Researcher: The target is a DUF4433 domain-containing protein from Cyanophyceae.

Target sequence: MDIFQEYGIEYLYHMTYINNLTSIITNGLLSHNEAYRRGLIEVDISDPDVQNRRANRTIDKIPLHEYVPLYFSPRNPMLYRRKQHQDDIVILGIEPQLLLETNVIFSDGNAAAGETRFYRGEQMLNQLPWNVIWAQYWNDFEDGKRMKCAEILVYPTVAPNRIKAVFCRSQKHSNVILAAIQRTDREHLTCAMSINAYSSQKLENLEPDHKEK

Starting minibinder sequence: SNAEAAEKLVKAAMKELAKLDLAEQPKERFQRILRRQLLKANPKQQKKIGKEALKLIAKYGAILASGAKSAEEVADDLIYQILLVSDDILEADN

Predicted complex (target, then binder):
Amino acid sequence: MDIFQEYGIEYLYHMTYINNLTSIITNGLLSHNEAYRRGLIEVDISDPDVQNRRANRTIDKIPLHEYVPLYFSPRNPMLYRRKQHQDDIVILGIEPQLLLETNVIFSDGNAAAGETRFYRGEQMLNQLPWNVIWAQYWNDFEDGKRMKCAEILVYPTVAPNRIKAVFCRSQKHSNVILAAIQRTDREHLTCAMSINAYSSQKLENLEPDHKEK
Amino acid sequence: SNAEAAEKLVKAAMKELAKLDLAEQPKERFQRILRRQLLKANPKQQKKIGKEALKLIAKYGAILASGAKSAEEVADDLIYQILLVSDDILEADN
């Protein structure tokens, strides 16, 4: 049994503007600080107030901005906070095998929140609130907004070959994505229309949150 | 009382939401969310949340009437937006 199937994990997710896609496909996902050090401009689509809070955090003695943040759920508060050009947002699907690596930590909620706990190793996936991560709406749970933002922190980068899929909301962006894939010789990168939130049926098929056991 | 003020705002929003051709289940979810958020709010926050709820209903009503999005998409977006906006108001005015 694939452990990722057990928790319903198909990809780990990253959100970005479509304008960043070619650079990401070529250079990989860089942390905020690493992109800055290399002089590679990655358009930051996140809420400025959220970024300011994250700038002052360290996790495992490393500044939070030295990690590449990924999310378990593509349907989360961070996606819906994008204020400009919502139709220009694409979601990258990263292979979940990253969770097996020693340079990767993951959390039970938003990394900037003080009550969030951090874990290493696939055996600790049972500590995560999967019933909230996969829920349609976070407001059905106490502390659900924090937990729905459960994330994976990858130090220091995500290599280009770990990016396996690109998701978009419109046919217009689908064509732009396919052209970028062709230009960068990344034929193995899957392009798919739209990630809508996981259906209630998929949520029903997941095993109970192992944290409760 | 704070609960009476919340209920007045809920009724005003639901009167406008009832005009939209959406399924009843999402309307009921919107109502439950709005009521819960308003019960957490002080009077200043309640006024802001109530105003934003009406603005969102009007915005998504226009989108629905235009045919730009399906009723299901409109309902989902409306629910997500009231959650985000009301959370921001509750967090900012502590």

Modeller: All structures and binding effects discussed here are computed predictions, not measurements.

Researcher: What happens with lysine in place of both Arg36, on the binder's second helix, and Glu91, on its fourth?

Modeller: Predicted affinity is about the same, so the starting design stays. Arg36's hydrogen bond to the backbone of target Asn139 disappears. Position 91 trades a salt bridge with target Lys145 for a positive charge near that lysine and target Arg81. Both changes look unfavorable, so the contacts don't explain the tolerance.

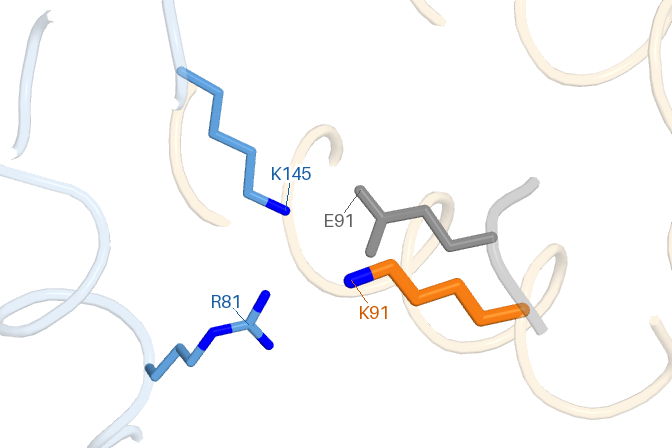
Lysine (orange) in place of Glu91 (gray), with target Arg81 and Lys145 in blue. Throughout, dashed lines are the polar contacts of just the one model drawn; the discussion ignores those that don't recur across predictions.

Researcher: And aspartate in place of Arg29, on the binder's second helix?

Modeller: This mutant is predicted to bind much more tightly and becomes the best design so far. Arg29 lies against target Tyr137 and pairs with target Asp140. Aspartate keeps the tyrosine contact and adds a hydrogen bond to it, while binder Asp76 loses its own. Binder Arg32 takes over the salt bridge, so the shorter side chain may let this helix settle better against the target.

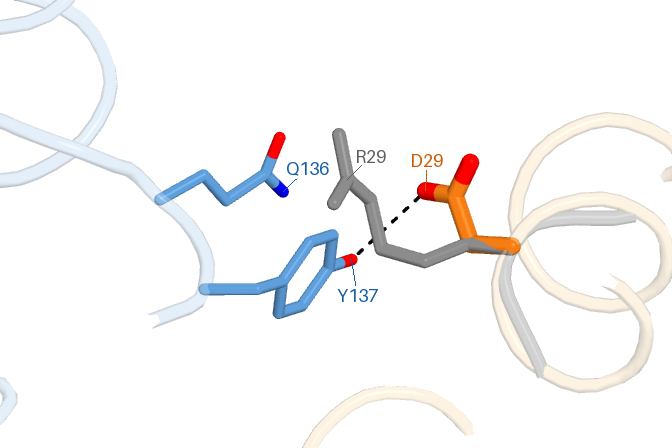
Aspartate in place of Arg29, the old binder overlaid on the new pose, near target Gln136 and Tyr137.

Researcher: What about glutamate in place of Gln31, on the same helix?

Modeller: Predicted affinity hardly moves, and the mutation is left behind. Neither side chain makes lasting contact with the target, which probably explains why the added charge matters little.

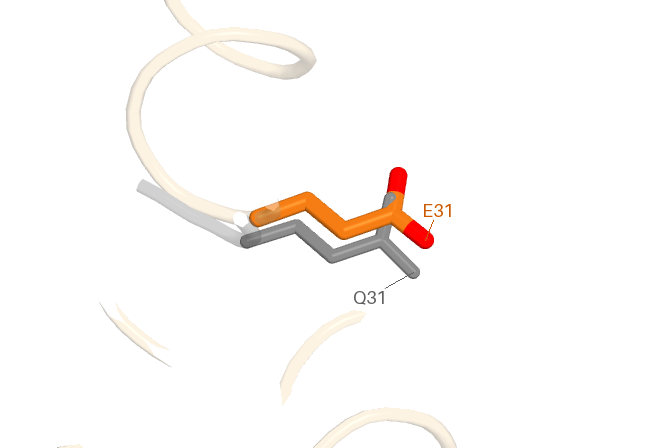
Glutamate in place of Gln31, with no target residue near enough to draw.

Researcher: How does tryptophan in place of the binder's Glu91 fare?

Modeller: Predicted affinity falls sharply, so glutamate stays. The salt bridge to target Lys145 goes, and tryptophan finds no stable partner. Yet the earlier lysine mutant loses that bridge without apparent cost, so the trouble may lie with the bulky ring.

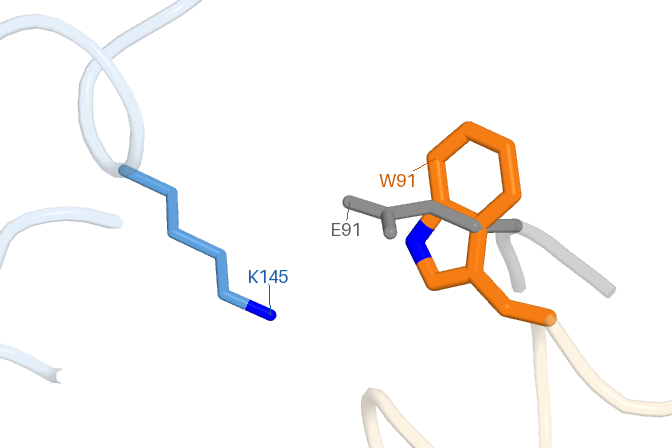
Tryptophan in place of Glu91, beside target Lys145.

Researcher: And alanine in place of Tyr80, on the binder's fourth helix?

Modeller: It is a poorer predicted binder and is set aside. The binder's tyrosine rests against target Arg75, Tyr80, Tyr137 and Trp138, hydrogen bonding to Arg75 and the backbone of Gln136. Alanine reaches only the target's Tyr80, probably leaving this aromatic patch underfilled.

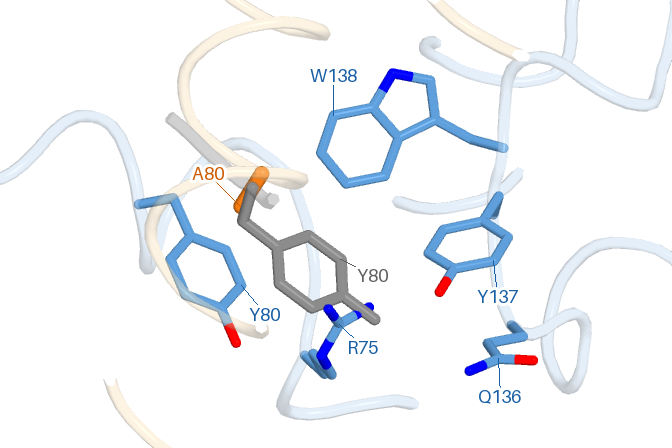
Alanine in place of binder Tyr80, among target Arg75, Tyr80, Gln136, Tyr137 and Trp138.

Researcher: What does glycine in place of Leu84 do, one turn along that helix?

Modeller: The mutant is predicted to bind far more weakly, so leucine remains. Leucine nestles among target Pro77, Tyr80, Arg81 and Trp138, whereas glycine holds on to none of them. Besides removing nonpolar surface, glycine's flexibility may unsettle the helix.

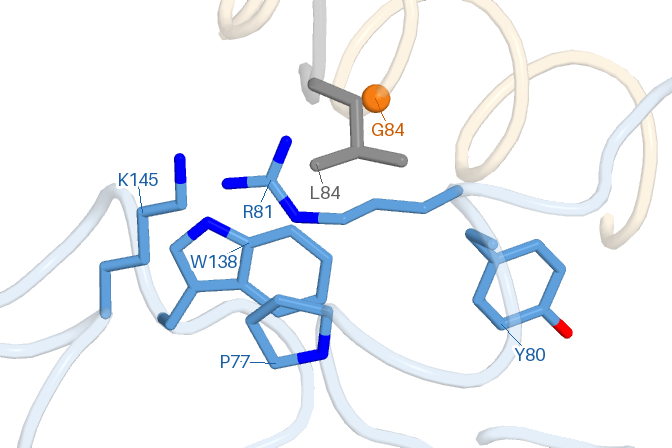
Glycine in place of Leu84, with target Pro77, Tyr80, Arg81 and Trp138.

Researcher: How about isoleucine in place of Asp76, earlier in that helix?

Modeller: There is no real change in predicted affinity, and aspartate is retained. It forms salt bridges with target Arg75 and Arg169 and a hydrogen bond with target Tyr80, while isoleucine simply leans on Arg75. Those polar contacts may gain little over contact with water.

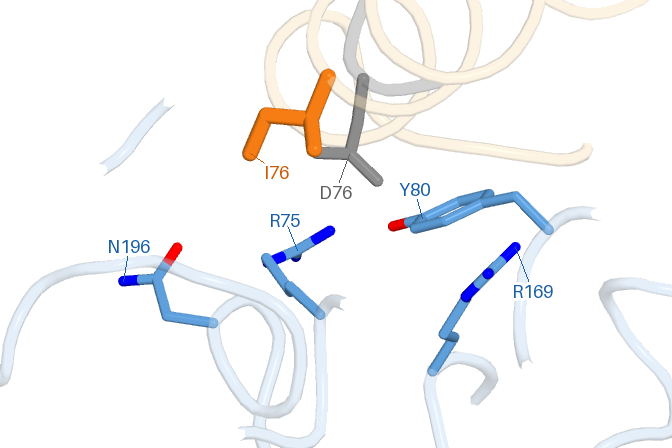
Isoleucine in place of Asp76, near target Arg75, Tyr80, Arg169 and Asn196.

Researcher: And threonine in place of Gln81, also on the binder's fourth helix?

Modeller: Predicted binding is about as tight as before, so glutamine stays. It hydrogen bonds to the backbone of target Tyr80 and touches target Lys83. The shorter threonine does neither, suggesting these contacts are dispensable.

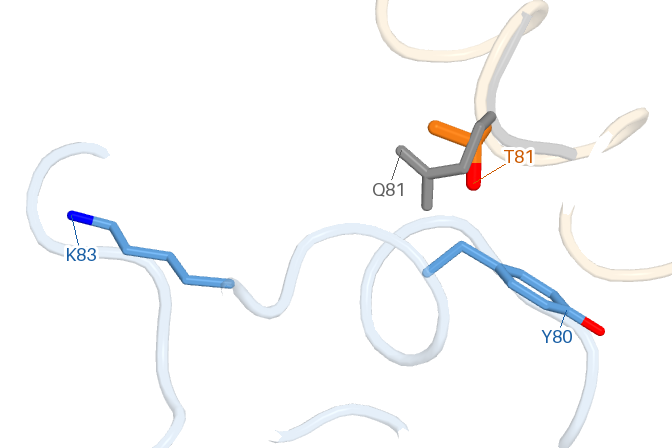
Threonine in place of Gln81, with target Tyr80 and Lys83.

Researcher: Suppose the binder has alanine in place of Tyr80 together with aspartate in place of Gln81?

Modeller: Predicted affinity decreases, and neither is kept. Alanine again touches only target Tyr80, and aspartate loses glutamine's contacts with target Tyr80 and Lys83. Alanine alone also lowers predicted affinity, so the missing ring could account for this result.

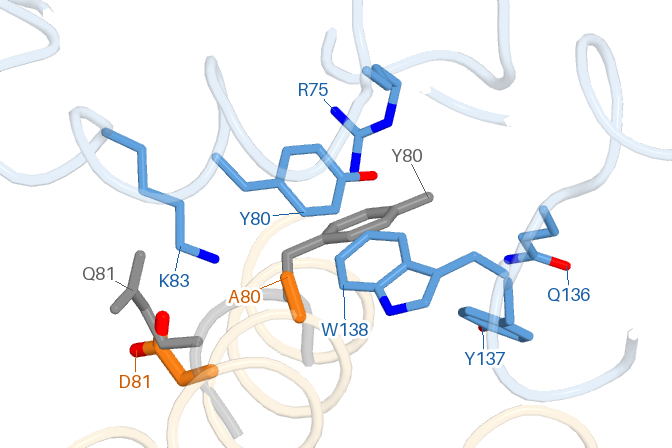
Alanine and aspartate in place of binder Tyr80 and Gln81, facing target Arg75, Tyr80, Lys83, Tyr137 and Trp138.

Researcher: What about glutamine in place of Leu83, on the same helix?

Modeller: Predicted affinity rises, making this the best design so far. Leucine sits against target Trp138 and Asn139. Glutamine preserves those contacts, reaches target Tyr137, and hydrogen bonds to the backbone of Trp138 and Asn139. Its amide probably suits this spot by satisfying backbone groups that leucine cannot. Binder Gln37 also gains a hydrogen bond to target Asn139.

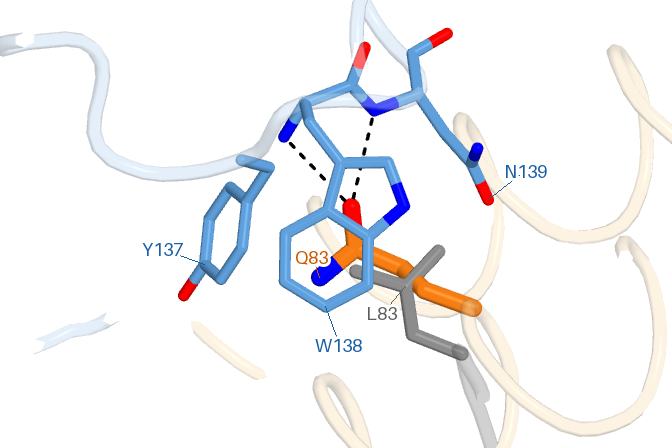
Glutamine in place of Leu83, beside target Tyr137, Trp138 and Asn139.

Researcher: And tyrosine in place of that Gln83?

Modeller: This is a far poorer predicted binder, so glutamine stays. The prediction gives no reliable bound arrangement, leaving tyrosine's contacts unknown. Its ring may be too large for the place where glutamine meets the target backbone.

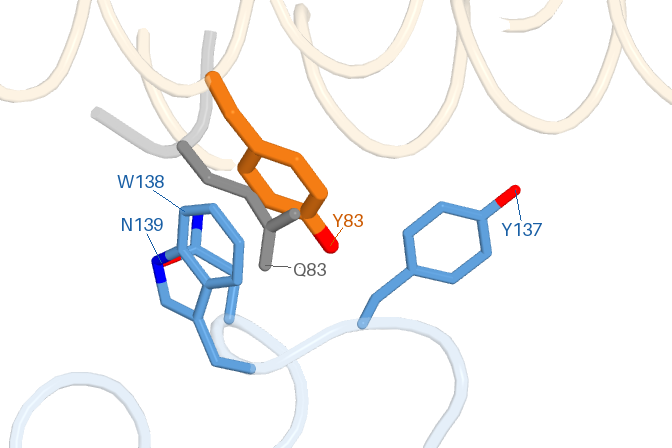
Tyrosine in place of Gln83, with target Tyr137, Trp138 and Asn139.

Researcher: What happens with phenylalanine in place of both Asp77 and Gln83, on the binder's fourth helix?

Modeller: Predicted affinity falls steeply, and the pair is dropped. Position 77 exchanges a salt bridge with target Arg169 for contact with target Tyr80, Gln86 and Arg169. Phe83 still touches target Trp138 and Asn139 but cannot hydrogen bond to their backbone. That fits a preference for glutamine, though either mutation could be responsible.

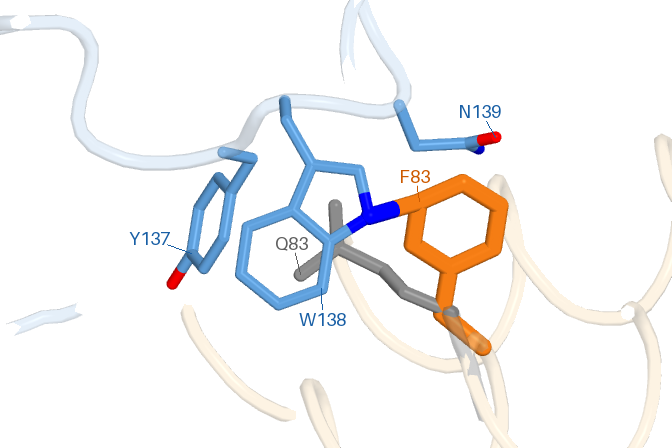
Phenylalanine in place of Gln83, near target Tyr137, Trp138 and Asn139.

Researcher: How does the binder do with tyrosine in place of Asp29 and alanine in place of Leu84?

Modeller: It is predicted to bind about as tightly as the best design so far, and neither mutation carries forward. Tyrosine touches target Tyr137, as aspartate does. Alanine keeps target Tyr80 but loses Pro77, Arg81 and Trp138. Tyrosine may compensate, or alanine may preserve the helix where glycine does not; this mutant cannot separate those explanations.

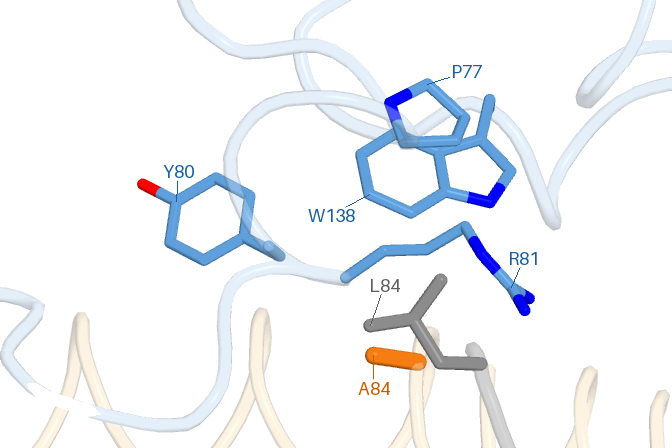
Alanine in place of Leu84, with target Pro77, Tyr80, Arg81 and Trp138.

Researcher: And glutamine in place of the binder's Tyr80, with isoleucine in place of Leu84?

Modeller: Predicted affinity increases, and this becomes the best design so far. Gln80 stays against target Tyr80 and Tyr137 but gives up tyrosine's contacts with Arg75, Gln136 and Trp138. Ile84 meets the same target residues as leucine. Fewer contacts don't readily explain the gain. The pair may fit the surface more comfortably, but neither can be credited alone.

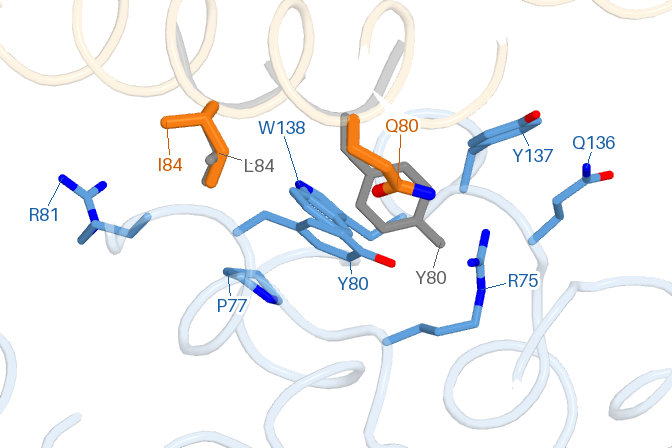
Glutamine and isoleucine in place of binder Tyr80 and Leu84, among target Arg75, Pro77, Tyr80, Arg81, Tyr137 and Trp138.

Researcher: What about asparagine in place of the binder's Arg32, with leucine in place of Gln81?

Modeller: The mutant is predicted to bind much more weakly and is not kept. Asn32 loses the salt bridge to target Asp140, and Leu81 replaces a backbone hydrogen bond to target Tyr80 with nonpolar contact. Since threonine at 81 loses that bond harmlessly, the salt bridge is the likelier cause, although neither mutation appears alone.

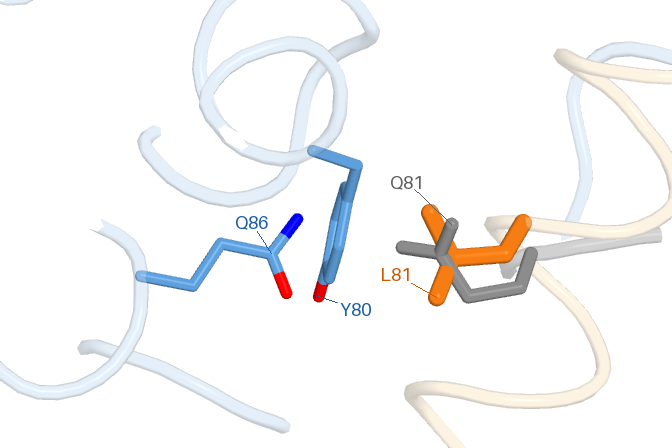
Leucine in place of Gln81, beside target Tyr80 and Gln86.

Researcher: Which design ranks highest overall?

Modeller: The one carrying Asp29, Gln80, Gln83 and Ile84. It is predicted to bind much more tightly than the start, and its interface is modelled with confidence.

Final sequence: SNAEAAEKLVKAAMKELAKLDLAEQPKEDFQRILRRQLLKANPKQQKKIGKEALKLIAKYGAILASGAKSAEEVADDLIQQIQIVSDDILEADN

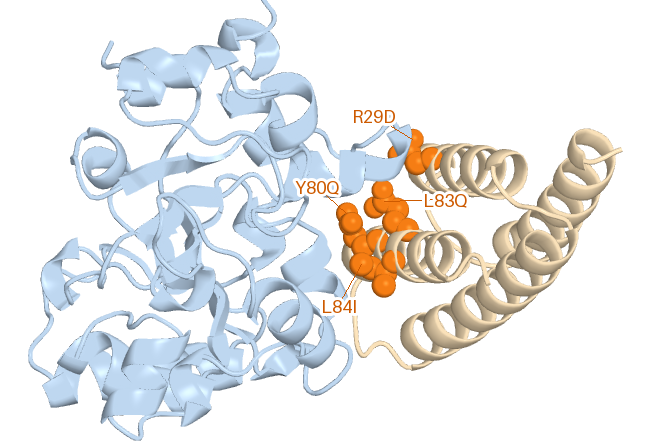
The whole final complex, with the target pale blue, the binder pale orange and side chains that differ from the start as orange spheres.

Researcher: What does this target want from a binder?

Modeller: The predictions favor two helices gathered around the target's stretch from Tyr137 to Asp140. On the binder's second helix, they prefer aspartate to arginine at 29, beside target Tyr137, and probably arginine at 32 to pair with target Asp140. On the fourth, they favor glutamine at 83, whose amide bonds to the target backbone. Glutamine at 80 with nonpolar isoleucine at 84 is the preferred pairing for the patch around target Tyr80, Tyr137 and Trp138.

Binder positions 31, 76 and 81 each tolerate the single mutation tried there, so a modelled salt bridge or hydrogen bond is not always needed. The predictions argue against alanine at 80, glycine at 84, tryptophan at 91 and tyrosine at 83, with phenylalanine there also suspect.